Researcher: The target is a DUF35 domain-containing protein from Microbacterium: MTPDEEYWNHCARGELRLQRCDDCGAWLSPPATSCRECLSTRLTWTAASGRATVWSWIRMHRKYFAAPEFAPPYVVGMVLLEEGVRLISSIATPEGIRDPAVEPAVDAPLTLYFDEEPDAEGRRLPRFRLTEA

The starting binder is a nanobody: QVQLQESGGGLVQAGGSLRLSCVASGRISSDNMMVWFRQAPGKERKFVAAIERRETYYAESVKGRFTISRDNAKNTVHLQMNSLKPEDTAVYYCHSARPYSIFEYWGKGTQVTVSS

The predicted pose of the binder on its target:
């Protein structure tokens, strides 16, 4: 099973997992065969906390469907997981609504959630909503 | 394993131009989103521009002045920066990823300094 397949298999189960080094505790991105800090090969796919922050974002104003998982209009963000890993995802209101008018503050707290249904490619997507104040 | 390397930064006077390049050491699919970010000292990191396949996206502060382009044959992304302003002074970072994936890559950055 490739690291990519393993990542998406965990997402299908509603879990965002990252590789973590068993020996030094470092979180890895991208996935590897050995720890970049201590060279250990003892790496375990470990559930992330689900807490993140807004690292950066943009608003999509045009109805382009270059990426089918992005239904415009929407806000696209680079989110920073508590574990130090970044990924590109949607940013929703605290209620889980992908409102194109949202203007999240940089560093605003985010909470992970997953789509209930798979997308057109059969993936359950890890998404982020603003954490209620 | 993919590594990204930025080049083309430097010192330029306001109103001048620079062309940044980001070369990938490994094969990157044409479907990957390629993104430029920037960060000035003591300031928040900011999105600059992105390209996914043939679609381009720009921050409002750079629209009309910056152009992102991609050369898949050379595994290279360019950022043409025209009409540069002192506010554009920052370290510029190249980034590659597919949305929702933890397979993401960053360059080390290239310094752009715009003097008034």
């Amino acid at each position: 099973m490739t690291p990519d397949e393993e990542y998406w298999n965990h997402c299908a189960r509603g879990e965002l997992r990252l590789q973590r080094c068993d020996d030094c505790g470092a979180w890895l991105s991208p996935p590897a065969t050995s720890c970049r800090e201590c060279l250990s090969t003892r790496l375990t796919w470990t559930a992330a906390s689900g807490r993140a922050t807004v690292w950066s974002w943009i608003r999509m104003h045009r109805k382009y469907f270059a990426a089918p998982e992005f239904a415009p209009p929407y806000v696209v963000g680079m989110v920073l997981l508590e574990e130090g890993v970044r990924l590109i995802s949607s940013i929703a209101t605290p209620e889980g609504i992908r409102d194109p008018a949202v203007e999240p503050a940089v560093d605003a707290p985010l909470t992970l959630y997953f789509d209930e249904e798979p997308d057109a490619e059969g993936r359950r997507l890890p998404r982020f909503r603003l954490t209620e104040a | 394993q993919v590594q990204l390397q930025e080049s083309g930064g430097g010192l330029v006077q306001a109103g001048g131009s620079l062309r940044l390049s980001c070369v990938a050491s490994g094969r990157i699919s044409s479907d990957n989103m390629m993104v430029w970010f920037r960060q000035a000292p003591g300031k928040e990191r900011k999105f600059v521009a992105a390209i996914e396949r043939r679609e381009t996206y720009y921050a409002e502060s750079v629209k009309g002045r910056f152009t992102i382009s991609r050369d898949n044959a050379k595994n290279t992304v360019h950022l043409q920066m025209n009409s540069l302003k002192p506010e554009d002074t920052a370290v510029y970072y190249c980034h590659s990823a597919r949305p929702y994936s933890i397979f993401e890559y960053w360059g080390k950055g290239t310094q752009v300094t715009v003097s008034s």

Where does it sit?

Modeller: It covers several target strands, with neighbouring loops and a helix. Its framework lies against target Trp55, Ser56 and Met78, while CDR3 reaches target Tyr7, Pro31 and Ile88. Numbering is sequential along each chain, not by an antibody scheme. All structures and binding outcomes here are computed rather than measured.

Researcher: Each variant mutates the parent, the best binder so far. What does S101P do?

Modeller: Computed binding goes down sharply. In CDR3, Ser101 only grazes target Tyr7 and Leu87, yet the variant has no reliable pose. Proline may restrict the backbone in a way this loop cannot accommodate.

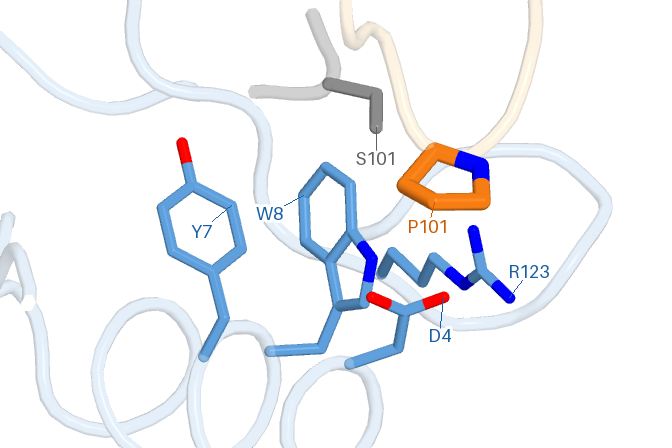
S101P with target Asp4, Tyr7 and Trp8, showing the old side chain in gray, the new in orange and target residues in blue. The close-ups each come from a single predicted structure, whose polar contacts are dashed; the text follows the consensus of the predictions, so the two can differ.

Researcher: And Y100F/S101P/I102F?

Modeller: It is predicted to impair binding greatly, leaving the pose uncertain. Binder Tyr100 hydrogen-bonds to target Arg127, and binder Ile102 nestles among target Tyr7, Leu18, Pro31, Trp45 and Val85. Losing a hydroxyl or crowding that pocket could hurt, but the proline alone may suffice.

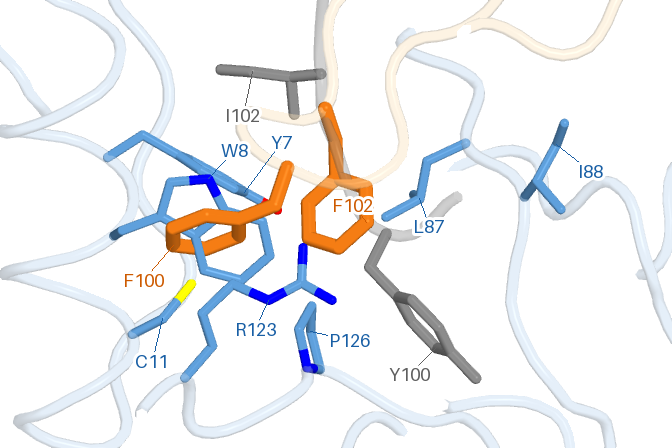
Y100F/I102F laid onto the parent's pose, with target Tyr7, Ile88 and Pro126.

Researcher: What about E52L/P99Y/I102S?

Modeller: Computed binding falls steeply, with no dependable placement. Binder Glu52 has no steady contact, while binder Pro99 rests on target Phe70 and Ile88. Tyrosine might reshape CDR3, and serine would poorly fill the hydrophobic pocket around binder position 102.

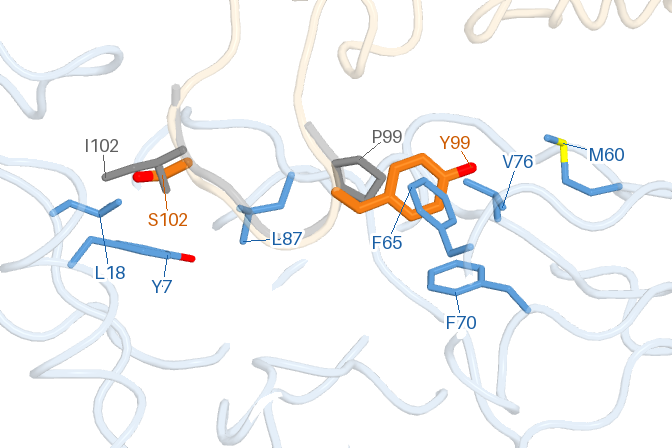
P99Y/I102S with target Tyr7, Leu18 and Phe70.

Researcher: How does F103E/E104D fare?

Modeller: Predicted binding is essentially unchanged, so the parent stays. Binder Phe103 lies against target Pro3, Asp4 and Pro31, whereas glutamate puts a like charge beside that aspartate. Binder position 104 trades packing on target Arg86 for a hydrogen bond to target Ser29. The effects may cancel.

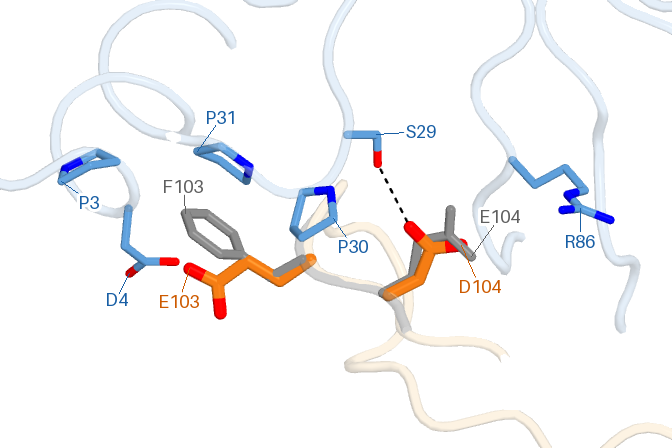
F103E/E104D with target Asp4, Ser29 and Arg86.

Researcher: And Y100V/I102F?

Modeller: Computed binding goes far down, and no trustworthy pose emerges. Valine removes the ring that meets target Phe70, Leu125 and Pro126, while phenylalanine may overfill the isoleucine's pocket. Either could be responsible.

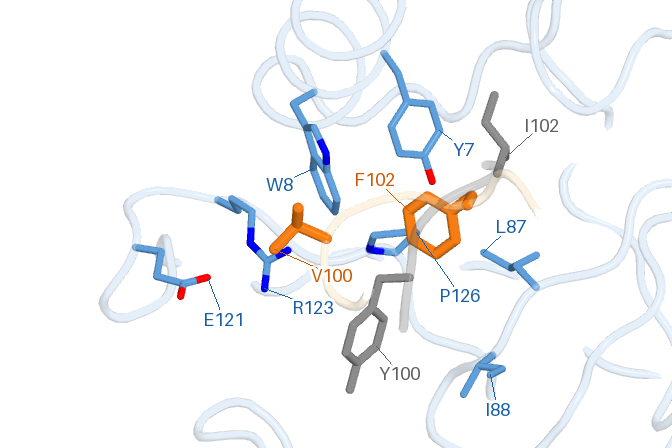
Y100V/I102F laid onto the parent's pose, with target Tyr7, Ile88 and Pro126.

Researcher: What happens with M34D?

Modeller: It is predicted to improve binding greatly, and becomes the parent. Neither residue at this CDR1 position steadily touches the target. Elsewhere, binder Arg45 gains a backbone hydrogen bond to target Ser56, and binder Phe47 and His95 gain packing on target Trp57 and Ile88, respectively. The effect seems indirect, and the contacts do not reveal its mechanism.

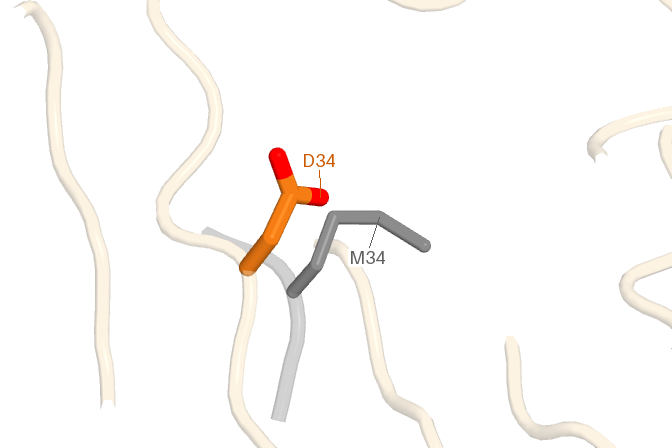
M34D, with no target residue close enough to draw.

Researcher: What about F103S/E104D?

Modeller: Computed binding drops a long way. Binder Asp104 again hydrogen-bonds to target Ser29, but binder Ser103 only brushes target Asp4, Pro30 and Pro31. Serine may be too small to cover this patch, although that mutation is not isolated.

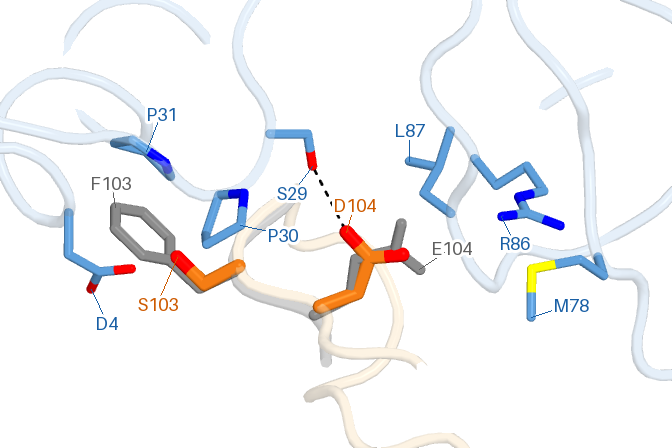
F103S/E104D with target Asp4, Ser29, Pro30 and Pro31.

Researcher: And R53L/E55D/F103E?

Modeller: This is predicted to impair binding. In CDR2, position 53 has no steady contact either way, and Asp55 skims target Tyr64. Binder Glu103 replaces ring packing with a like charge near target Asp4, and binder Arg98 loses the parent's salt bridge to target Glu121. Both electrostatic changes could contribute.

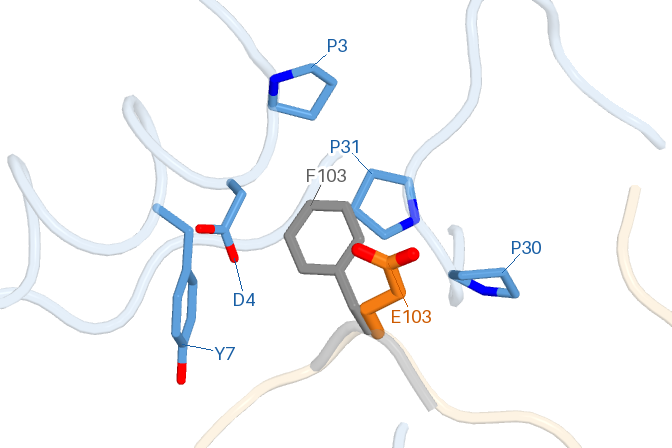
F103E with target Pro3, Asp4 and Pro31.

Researcher: What does D34M/R54E do?

Modeller: Computed binding goes down. Neither position has a steady target contact before or after, but binder Arg98 loses both its bridge to target Glu121 and its proximity to target Arg123. Undoing M34D is a plausible cause, though R54E may also matter.

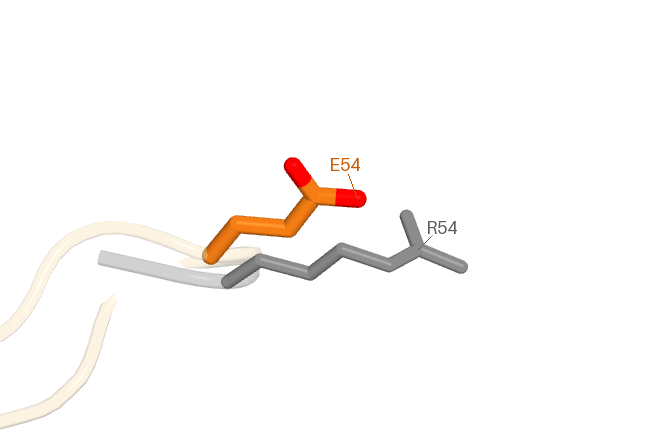
R54E, with no target residue close enough to draw.

Researcher: How about Y57F/E104D?

Modeller: Computed binding goes up, and both mutations join M34D in the parent. Either ring at CDR2 position 57 rests on target Met60. The shorter binder Asp104 only grazes target Ser29, Pro30 and Arg86, while binder Arg98 and Phe103 gain packing on target Arg123 and Tyr7, respectively. CDR3 may settle better, but neither mutation can take sole credit.

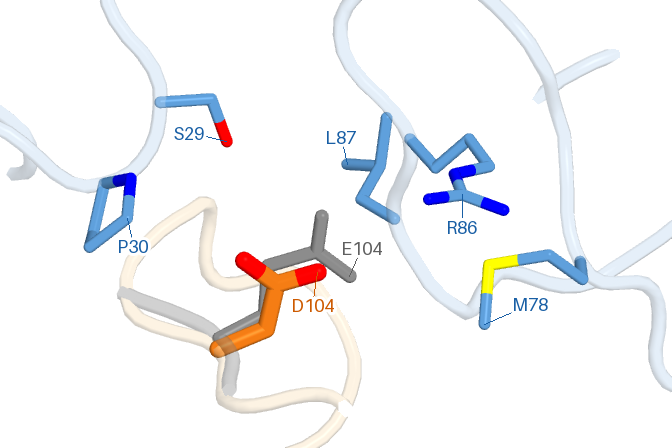
E104D with target Ser29, Pro30 and Arg86.

Researcher: And M33L/S101W/F103H?

Modeller: That is predicted to impair binding severely, with the pose unresolved. In the parent, Met33 of CDR1 touches target Met60, and binder Ser101 lies just beside target Tyr7, Trp8 and Leu87. Tryptophan may not fit there, and histidine makes binder position 103 more polar.

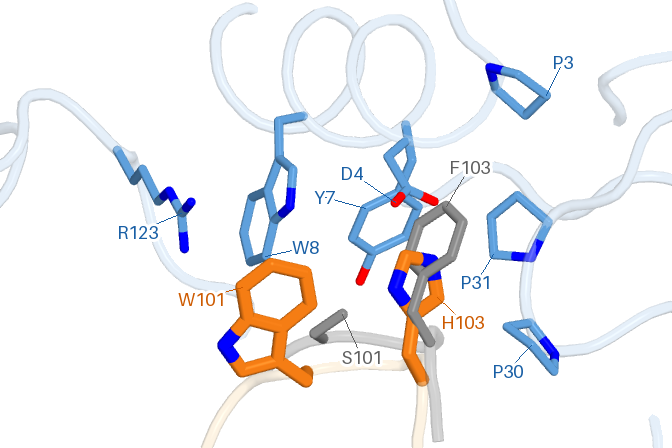
S101W/F103H with target Asp4, Tyr7, Trp8 and Pro31.

Researcher: What about F57V/Y58F/R98N?

Modeller: Computed binding goes down heavily, and the new contacts are uncertain. Valine removes the ring against target Met60, and neutral asparagine cannot keep the salt bridge to target Glu121. Binder Tyr58 only brushes target Ile58, so the other losses seem likelier causes.

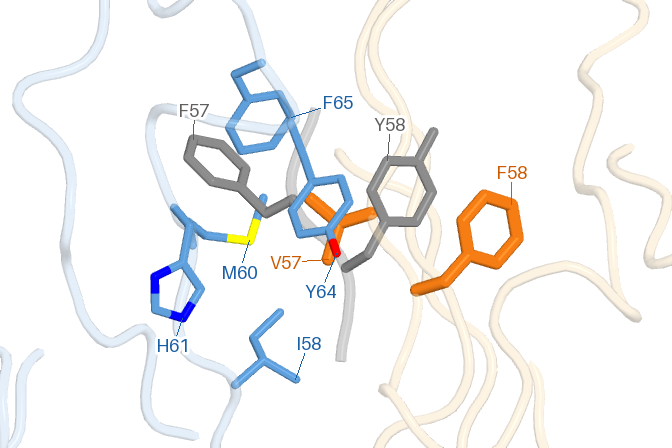
F57V/Y58F with target Ile58, Met60 and Tyr64.

Researcher: And S101W/F103W?

Modeller: A large loss of binding is predicted, without a reliable pose. Binder Ser101 makes only light contact, and binder Phe103 already fits against the target helix and Pro31. Two bulky indoles probably demand too much room.

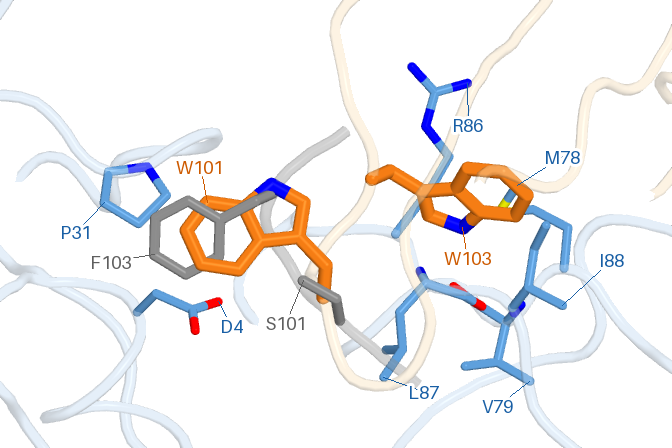
S101W/F103W laid onto the parent's pose, with target Asp4, Pro31 and Leu87.

Researcher: What does E55D do alone?

Modeller: Computed binding stays about level, and the mutation is not kept. Binder Asp55 packs against target Tyr64, which glutamate only skims, while binder Arg98 loses its packing on target Arg123. That may be an even trade.

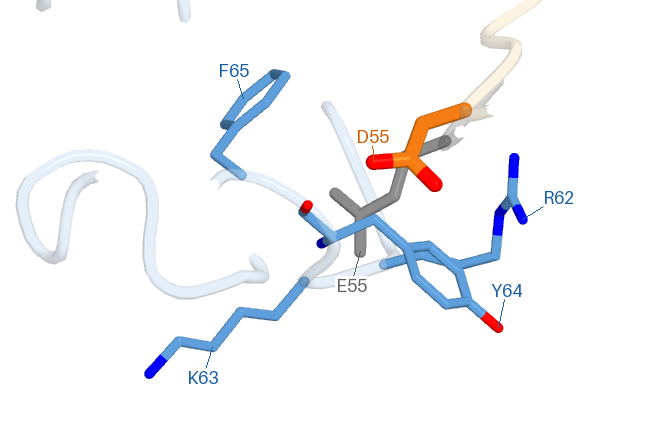
E55D with target Arg62, Lys63, Tyr64 and Phe65.

Researcher: How does I102W/F103W fare?

Modeller: It is predicted to impair binding greatly, and the binder cannot be placed with confidence. Both original side chains meet target Tyr7 and Pro31, so enlarging them together may crowd the same surface.

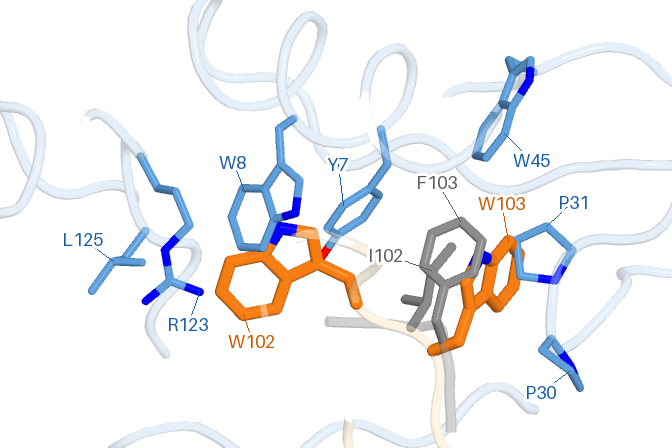
I102W/F103W laid onto the parent's pose, with target Tyr7, Pro31 and Trp45.

Researcher: And R98D/S101K?

Modeller: Computed binding falls sharply. Binder Lys101 forms a salt bridge with target Asp4, but binder Asp98 loses the bridge to target Glu121 and merely grazes target Phe65. The pose shifts, and binder Phe47 leaves target Ser56 and Trp57. New contacts, including binder Phe37 on target Ile58, apparently do not compensate.

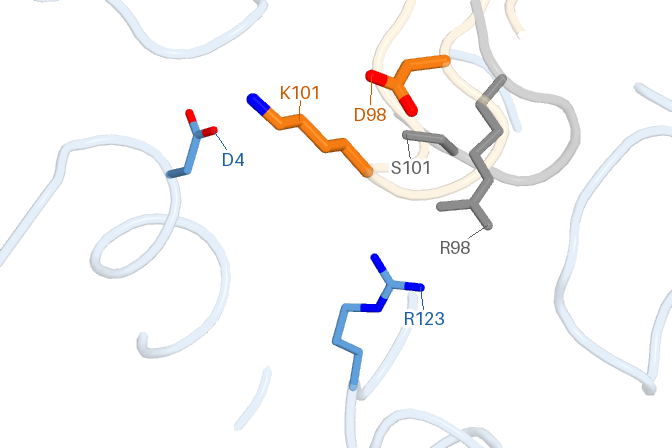
R98D/S101K with target Asp4 and Arg123, the old binder laid onto the new pose.

Researcher: What about E55W/A59Y/I102G?

Modeller: Predicted binding goes far down, with no settled placement. In CDR2, Glu55 and Ala59 lightly touch target Tyr64 and Ile58, respectively, and large rings may not fit. Glycine also removes the side chain filling the pocket at target Leu18 and Trp45.

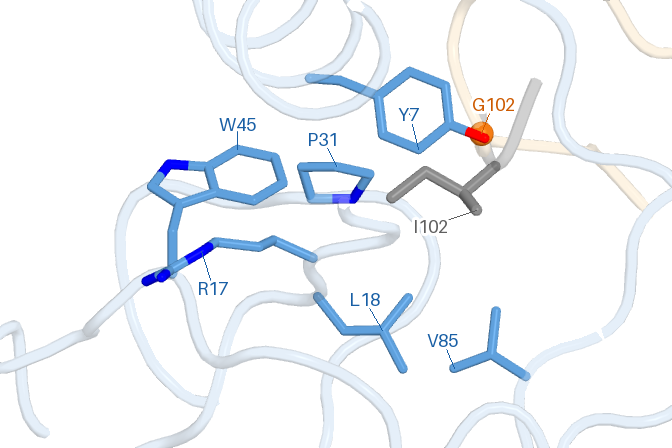
I102G laid onto the parent's pose, with target Leu18, Trp45 and Val85.

Researcher: And D31S/E52Y/F57Y?

Modeller: This is predicted to improve binding, and becomes the parent. Binder positions 31 and 52 have no steady contact before or after, and the restored Tyr57 still rests on target Met60. Binder Arg45 and Phe47 even lose backbone hydrogen bonds to target Ser56, so the contacts do not explain the gain.

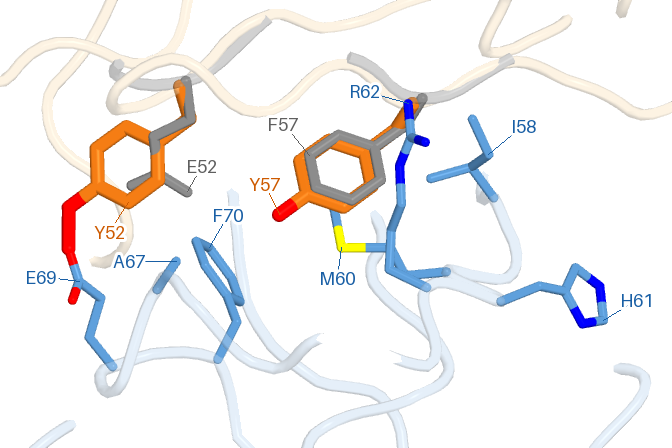
E52Y/F57Y with target Ile58, Met60 and Phe70.

Researcher: Which design is best overall?

Modeller: That one, carrying D31S/M34D/E52Y/D104 in place of the starting residues, the last from E104D. Its computed binding is far better than the start's, and its interface is confidently predicted. Its sequence is: QVQLQESGGGLVQAGGSLRLSCVASGRISSSNMDVWFRQAPGKERKFVAAIYRRETYYAESVKGRFTISRDNAKNTVHLQMNSLKPEDTAVYYCHSARPYSIFDYWGKGTQVTVSS

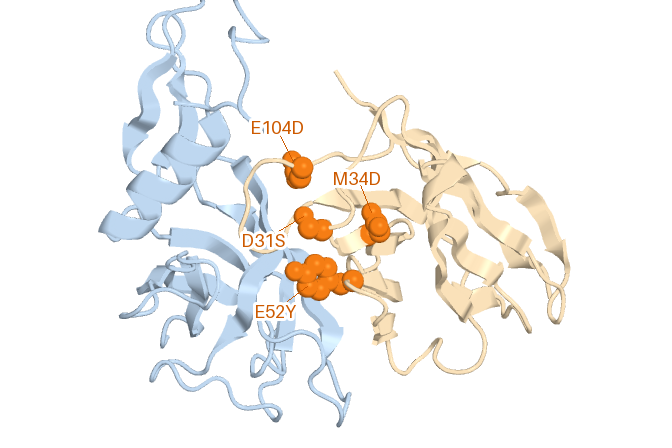
The final complex, with the target pale blue, the binder pale orange and side chains differing from the start as orange spheres.

Researcher: What does this target want from a binder?

Modeller: The predictions favor a closely fitted CDR3. Binder Tyr100 supplies a ring against target Leu125 and Pro126, a hydrogen bond to target Arg127 and backbone pairing with target Ile88. Binder Ile102 suits the hydrophobic pocket, though neither position is mutated alone. Binder Phe103 covers the target helix, and binder Arg98 offers a positive charge to target Glu121.

In the framework, the modelled interface uses aromatic Phe37, Phe47 and Trp106 against the target strands, with Arg45 bridging to target Asp107. A ring at binder position 57 meets target Met60. Away from direct contact, the predictions favor binder Asp34, while Ser31, Tyr52 and Asp104 are supported only in combinations.

They disfavor proline at binder position 101, and combinations that enlarge that serine, replace Ile102 with much smaller or aromatic residues, or remove the positive charge of Arg98.